Editing a nanobody against the mycobacterial protein MymaA.19257.a.B3

The target sequence: MAHHHHHHKLGERVSRTEMTDVTPAQLGETKVRVLNASGRGGQAADVAGALKDLGFTQPTAANDPVYADTRLDCQGQIRFGTAGQATAAAVWLVAPCTELFNDGRADDSVDLVLGTDFTTLAHNDDIDAVLSSLRPGATQPPDPTLIAKIHASSC

The starting nanobody: QVQLQESGGGLVQPGGSLRLSCAASGRISIFRPLGWFRQAPGKGREFVASIAGVSGYADYTDSVKGRFTISRDNAKNTMYLQMNNLKPEDTATYYCARPKGYSRSRAPELYDHWGQGTQVTVSS

Structure prediction before any mutation:
């Protein structure tokens, strides 16, 4: 359940079970902004650079306007509208301990919001395998069993 | 288990060129960056260059910009360092390395796999 703040800021929490069933977008077809809500200067730019290095399309970085006067005291959030849910699923592979919010935006952009507990993008062989299926020229679709395994871990 | 092995070092005159290779014995994820470091006697390991896997973005320490080119061939599981216009101060043992995660870094402590090194000596 979203906090009692402003409904336009957070929207509706999306369940992990529902999101696990979404096929992640191709990395080159993503529109991602990394937003700093952690209080650590430069962290959003560093994470955007890592996403770009993985093949996400030209991620950008900024400070989070929702948590402008405070810090987000968690790992982070992924905010998206229904049009962006495939991109959000792709981001969620490398940020699996973030909270998922459908904020009702009409476009397909996705915000990855970094909280105070965020350290680095998650990495392991299962994540690498799914990311390989999201590249141009991939011959196999994303493996739903691997996606489920990635998200079965306790956060 | 990934093992990294450098080759291509040697003795060269100032102004000369060498090409270093870093071959991996196991599959290296194309999503993981790779880097070159060097260590001169009595000094710590110094960042030379790094390359992202997918984007191919390359980062270089200032003293080698314009002279060294890092590249990788993911099909061959190999990284290269083309070193042109070599100078005596480039003399060192050169190491290839892989970082712990997806982020490129200049800090050697953020790398968890290292080759054994190859010697480059630049001498008149």
């Amino acid at each position: 359940m979203a906090h009692h703040h402003h409904h336009h800021k957070l929207g509706e929490r999306v369940s992990r079970t529902e999101m696990t069933d979404v096929t992640p977008a191709q990395l080159g077809e993503t529109k991602v902004r990394v937003l700093n809500a952690s209080g650590r200067g430069g962290q959003a730019a560093d994470v955007a650079g890592a996403l770009k290095d993985l093949g996400f399309t030209q991620p950008t970085a900024a400070n989070d306007p929702v948590y402008a006067d405070t810090r987000l005291d968690c790992q982070g959030q992924i905010r998206f509208g229904t049009a962006g849910q495939a991109t959000a699923a792709a981001v969620w592979l490398v940020a699996p301990c973030t909270e998922l919010f459908n904020d009702g935006r009409a476009d397909d952009s996705v915000d990855l919001v970094l909280g105070t507990d965020f350290t680095t993008l998650a990495h392991n062989d299962d994540i690498d395998a799914v990311l390989s299926s999201l590249r141009p020229g991939a011959t196999q679709p994303p493996d739903p069993t691997l996606i489920a395994k990635i998200h079965a871990s306790s956060c | 288990q990934v093992q990294l092995q450098e080759s291509g070092g040697g003795l060269v005159q100032p102004g000369g060129s060498l090409r270093l290779s870093c071959a991996a014995s196991g599959r290296i994820s194309i999503f993981r960056p790779l880097g070159w470091f060097r260590q001169a006697p009595g000094k710590g390991r110094e960042f030379v260059a790094s390359i992202a896997g997918v984007s191919g973005y390359a980062d270089y320490t200032d003293s080698v910009k314009g002279r060294f080119t890092i590249s990788r061939d993911n099909a061959k599981n190999t990284m290269y360092l083309q070193m042109n216009n070599l100078k005596p101060e480039d003399t060192a043992t050169y190491y290839c390395a892989r970082p712990k995660g997806y982020s490129r870094s200049r800090a050697p402590e953020l790398y968890d796999h290292w080759g054994q090194g190859t010697q480059v000596t630049v001498s008149s």

The site spans target helices bearing Asp53, Leu54, Asp128, Leu131 and Ser132, and loops bearing His123 and Arg135. The binder reaches it with CDR1, CDR2 and CDR3. Numbering is sequential along each chain, rather than by an antibody scheme.

Every structure and binding effect here is computed, a presumably reasonable guess rather than a measurement. Each variant edits the best binder so far, called the reference, and is compared with it.

We begin with p.Phe31Leu and p.Arg104Pro. In CDR1, Phe31 lies against target Leu54, Asp128, Leu131, Ser132 and Arg135; in CDR3, Arg104 forms a salt bridge with target Asp53. The predicted effect is strongly negative. No reliable pose emerges, and either edit could be responsible.

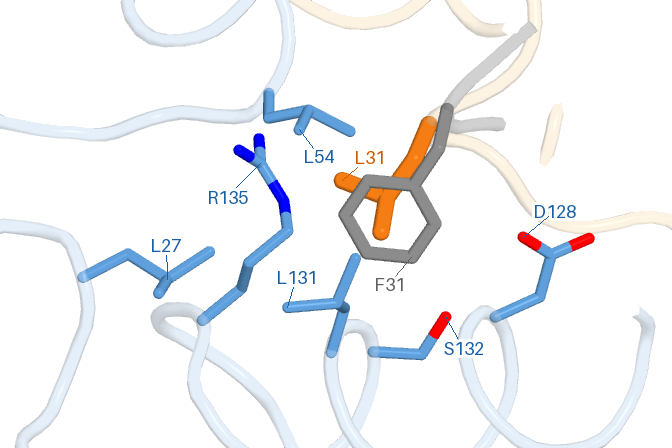
The p.Phe31Leu edit near target Leu54, Leu131 and Arg135, with the old side chain gray, the new one orange and target residues blue. Here and below, any dashes link polar atoms that lie close in one sampled model; the discussion ignores those that don't recur across predictions.

Now take p.Phe31Leu alone, replacing the ring on that same patch. It is expected to reduce affinity. Leucine keeps target Leu54, Asp128 and Arg135 but loses Leu131 and Ser132, and binder Ile30 and Ser55 also lose packing. The shorter, branched side chain probably cannot span the patch.

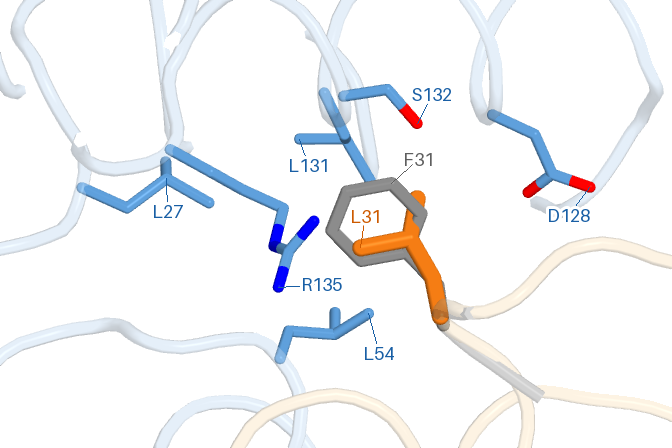
The p.Phe31Leu edit with target Leu54, Leu131 and Ser132.

Next, p.Phe31Arg accompanies p.Tyr102Arg. Like Phe31, Tyr102 in CDR3 touches target Leu54; it also meets His123 and hydrogen-bonds to Asp128. The pair is predicted to be severely damaging. The binder has no dependable placement, perhaps because charges suit these partly hydrophobic surfaces poorly.

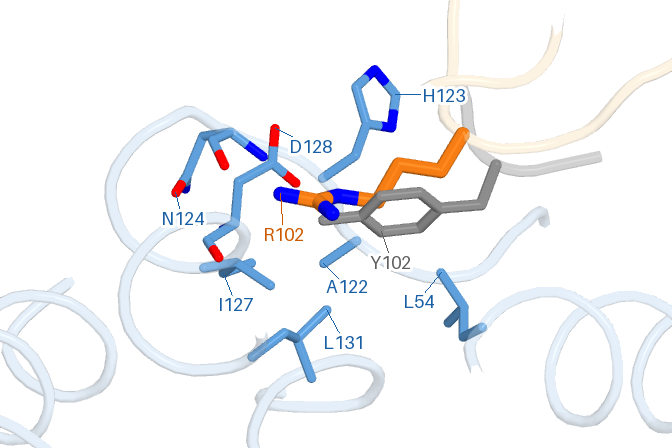
The p.Tyr102Arg edit, overlaid on the reference pose, near target Leu54, His123 and Asp128.

With p.Phe31Gly, the side chain facing target Leu54 and Leu131 is removed altogether. The modelled interface deteriorates drastically. This single edit leaves the pose uncertain, suggesting that bulk here anchors the binder.

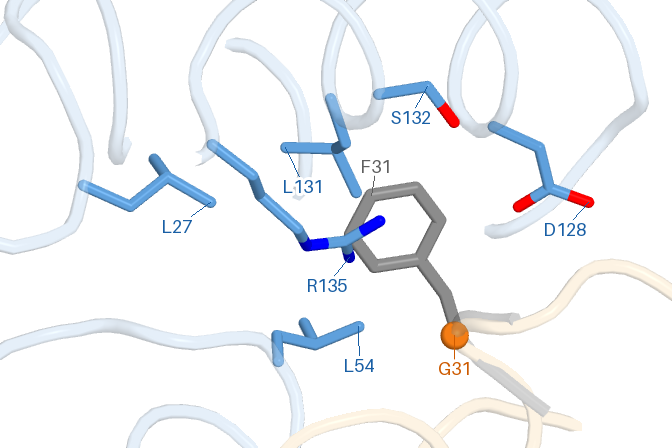
The p.Phe31Gly edit with target Leu54, Leu131 and Arg135.

Nearby, p.Ser29Gly removes a serine that touches and hydrogen-bonds to target Asp128. The predicted effect is negative. Glycine only grazes the aspartate, and its flexibility may also loosen CDR1.

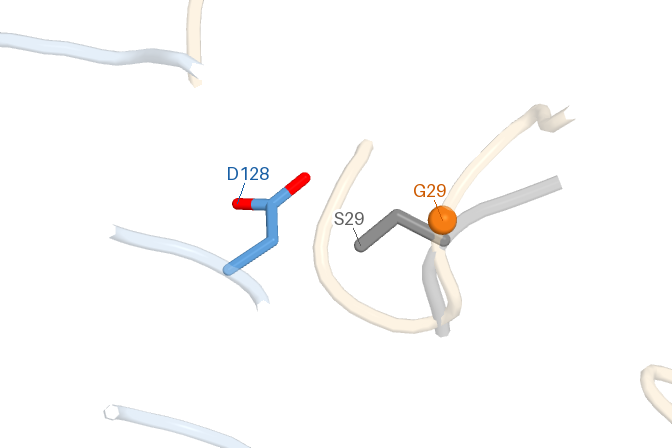
The p.Ser29Gly edit beside target Asp128.

In CDR2, p.Tyr57Arg replaces a tyrosine that just brushes target Asp53. This is expected to enhance affinity, and it becomes the reference. Arginine forms a salt bridge with Asp53 and rests against target Lys52, while binder Tyr102 gains target Ala122. The bridge apparently outweighs the lysine's like charge.

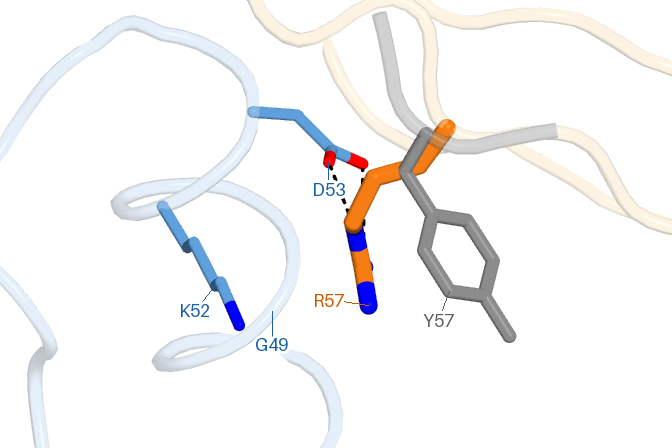
The p.Tyr57Arg edit with target Lys52 and Asp53.

Back in CDR3, we combine p.Gly101Glu and p.Tyr102Phe. The glycine scarcely meets target His123; the tyrosine has broad packing and its hydrogen bond to target Asp128. The modelled interface deteriorates sharply. Glu101 only skims target Thr120 and His123, and Phe102 loses Ile127 and Asp128. The missing hydroxyl is a plausible cause, though the edits are not separated.

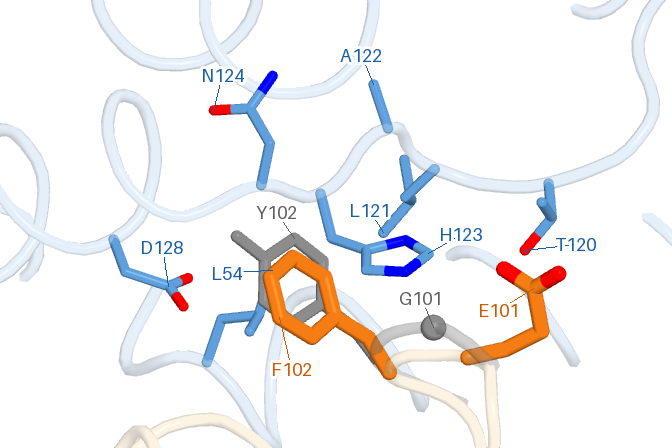
The p.Gly101Glu and p.Tyr102Phe edits near target Thr120, His123 and Asp128.

The edits p.Pro33Ile in CDR1 and p.Leu110Asp in CDR3 change residues with no lasting target contact. Together they are predicted to be advantageous, and both are kept. Ile33 reaches target Asp53 and binder Val54 reaches target Arg135, although binder Ser55 loses a backbone hydrogen bond. Asp110 stays clear of the target, so contacts cannot explain any contribution it makes.

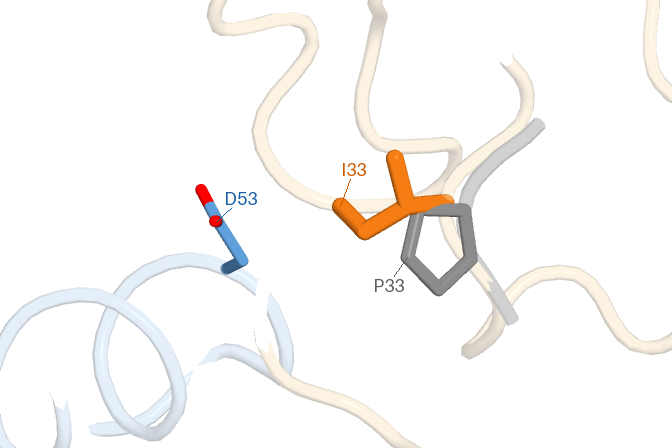
The p.Pro33Ile edit beside target Asp53.

Then p.Arg57Leu replaces the arginine that touches target Lys52 and pairs with Asp53. Affinity is expected to fall. Leucine retains the lysine contact but not the salt bridge, suggesting that charge matters beyond packing.

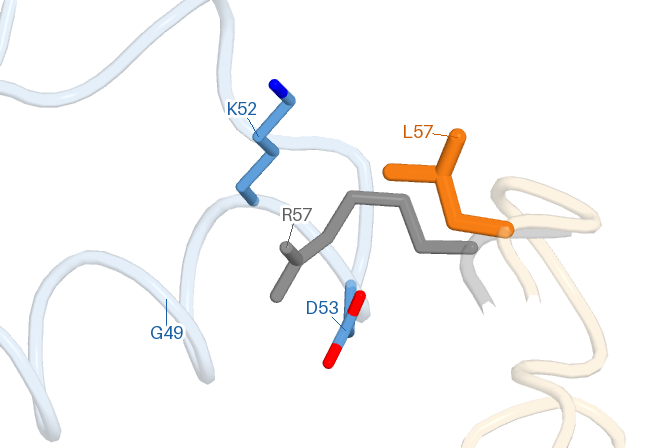
The p.Arg57Leu edit with target Lys52 and Asp53.

Another variant, p.Arg57Val with p.Gly101Gln, changes that bridging arginine and the glycine skimming target His123. Here the predicted effect is strongly negative. Valine hardly reaches target Asp53, while glutamine meets Thr120. That new contact seems not to compensate for the lost bridge, and glutamine may itself carry a cost.

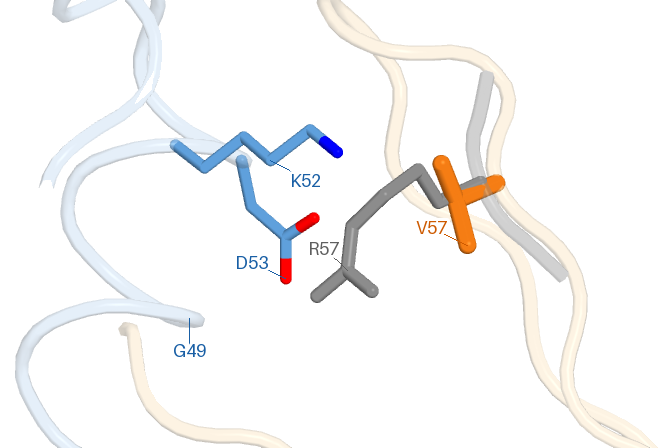
The p.Arg57Val edit near target Lys52 and Asp53.

On its own, p.Gly101Glu adds a side chain where there is only a faint touch on target His123. It is predicted to be damaging. Yet glutamate contacts target Thr120 and His123 and hydrogen-bonds to the threonine. These contacts do not explain the loss; perhaps the loop needs glycine's backbone freedom.

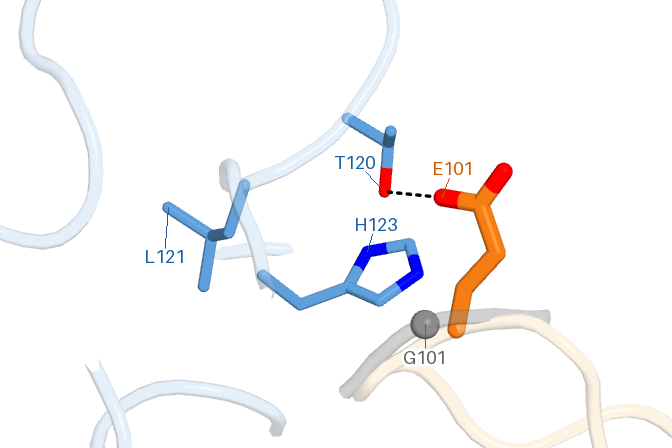
The p.Gly101Glu edit with target Thr120 and His123.

Now consider p.Ile33Lys with p.Ser103Glu. Ile33 rests on target Asp53, and Ser103 in CDR3 lightly touches target Ala50 and Thr120. The modelled interface improves, giving a new reference. Lys33 forms a salt bridge with Asp53, while Glu103 lies against Ala50, Thr120 and Leu121 and hydrogen-bonds to the Leu121 backbone. Binder Arg32 regains a bridge to target Asp128, and Arg104 loses its bridge to Asp53. Either edit could supply the gain.

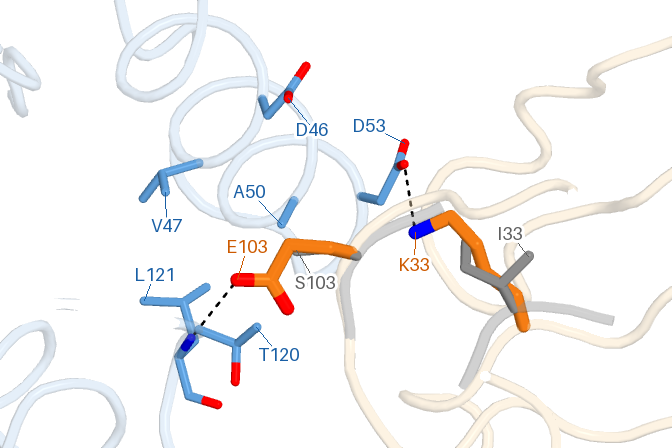
The p.Ile33Lys and p.Ser103Glu edits with target Asp53, Thr120 and Leu121.

We next pair p.Phe31Met, on the patch around target Leu131, with p.Glu103Ser, which removes the glutamate bonded to target Leu121. The combination is predicted to be tolerated, with little change, and the reference stands. Methionine holds the patch except for Arg135, serine loses the backbone bond, and binder Tyr102 gains target Val94 and Leu131. Gains and losses may cancel.

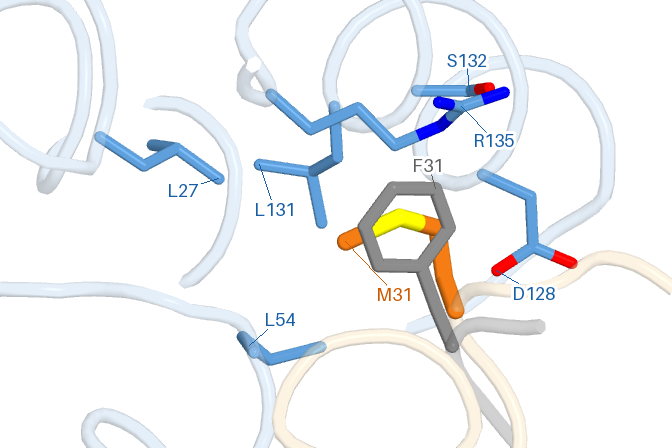
The p.Phe31Met edit with target Leu54, Leu131 and Ser132.

The same p.Phe31Met edit now comes with p.Lys33Ile, replacing both the ring on that patch and the lysine paired with target Asp53. The predicted effect is positive, and both edits carry forward. Met31 covers target Leu54, Leu131, Ser132 and Arg135, while Ile33 only grazes Asp53. Binder Ser55 recovers its backbone bond and Tyr102 reaches target Val94, though Ser29 loses its hydrogen bond. Flexible methionine may let neighbors settle, but its share is not isolated.

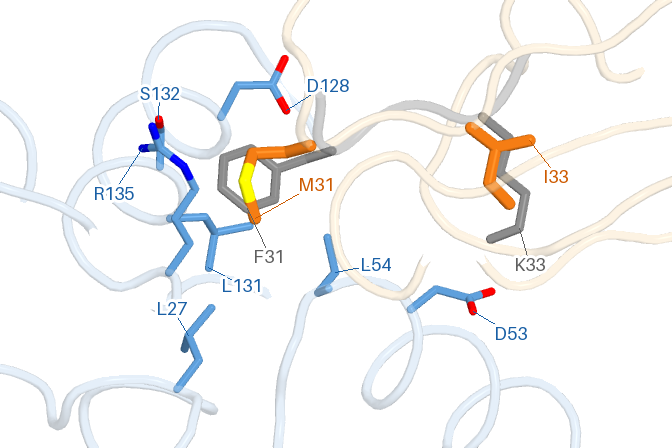
The p.Phe31Met and p.Lys33Ile edits with target Asp53, Leu54 and Leu131.

Consider p.Arg57Asn with p.Tyr102Ile. Arg57 bridges to target Asp53; Tyr102 touches target Leu54, Val94, Leu121, His123, Ile127 and Leu131 and bonds to Asp128. This is expected to reduce affinity greatly. No trustworthy pose remains, plausibly because a charge pair and a well-enclosed ring vanish together.

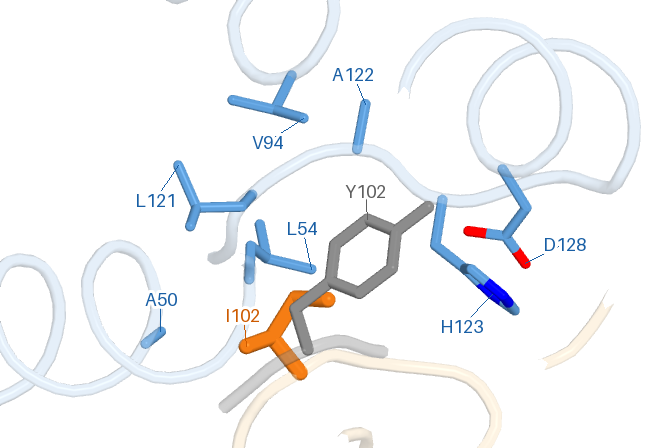
The p.Tyr102Ile edit among target Leu54, Val94, His123 and Asp128.

In CDR2, p.Val54Ala joins p.Ser55Asn. The valine touches target Leu54, and the serine hydrogen-bonds to target Asp53, including backbone to backbone. The modelled interface deteriorates. Alanine still meets Leu54, but asparagine trades the Asp53 contacts for a bond to the target Lys52 backbone, probably a poor exchange.

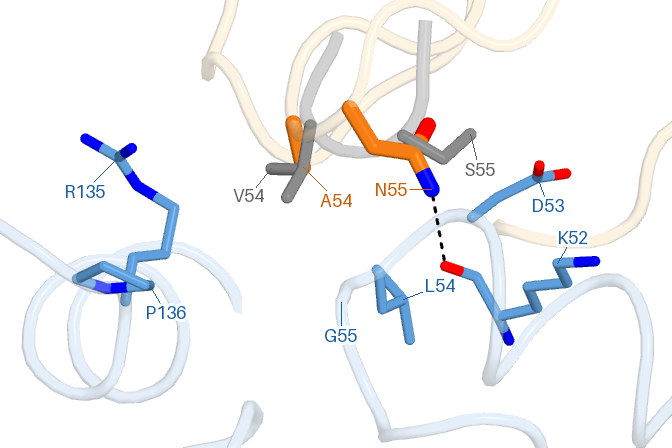
The p.Val54Ala and p.Ser55Asn edits with target Lys52, Asp53 and Leu54.

With p.Arg57Gly and p.Gly101Asp, we change the arginine paired with target Asp53 and the glycine near target His123. The pair is predicted to be highly damaging. Gly57 makes no stable contact. Asp101 bonds to target Thr120 and touches His123, but binder Tyr102 and Glu103 lose packing, and Glu103 sits near the like-charged target Asp46. A lost bridge and a displaced CDR3 may both contribute.

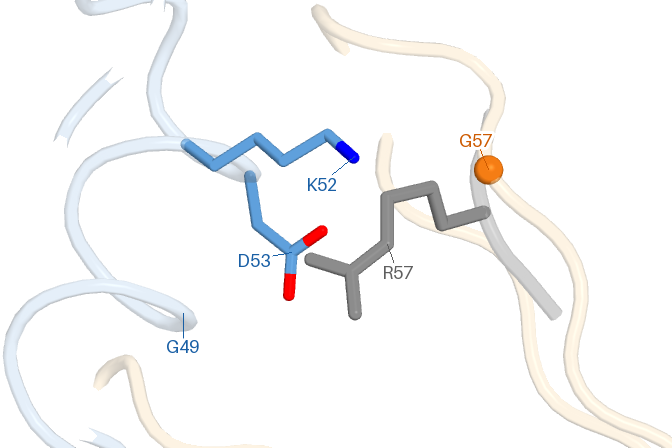
The p.Arg57Gly edit near target Lys52 and Asp53.

The best design overall carries p.Phe31Met, p.Pro33Ile, p.Tyr57Arg, p.Ser103Glu and p.Leu110Asp. Its modelled interface is confidently placed and greatly improved over the start.

Its sequence: QVQLQESGGGLVQPGGSLRLSCAASGRISIMRILGWFRQAPGKGREFVASIAGVSGRADYTDSVKGRFTISRDNAKNTMYLQMNNLKPEDTATYYCARPKGYERSRAPEDYDHWGQGTQVTVSS

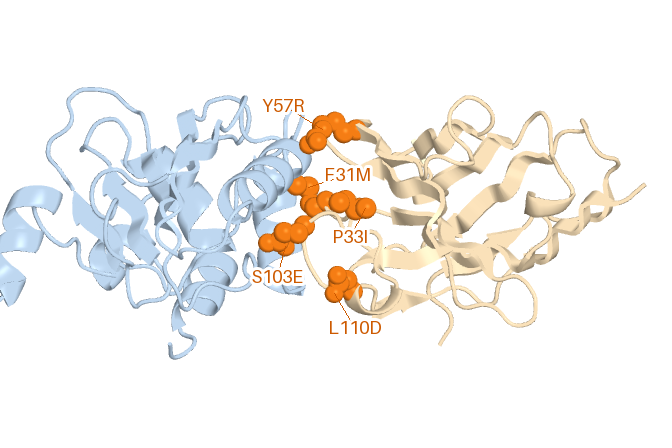
The final complex, with the target pale blue, the binder pale orange and side chains that differ from the start as orange spheres.

So what does this target want? The predictions favor two binder anchors around target Leu54 and Leu131: a long or aromatic hydrophobe at 31, methionine or phenylalanine, and tyrosine at 102, whose hydroxyl reaches target Asp128. They favor positive and polar partners for the target's aspartates: Arg57, Arg104 and Ser55 at Asp53, and Arg32 and Ser29 at Asp128. Glu103 suits the target Leu121 backbone, although it, Ile33 and Asp110 are never tested alone.

The predictions argue against leucine or glycine at 31, glycine at 29, uncharged replacements for Arg57, and giving up Tyr102. They also favor keeping glycine at 101, where no variant with a side chain improves the modelled interface, even when it adds contacts.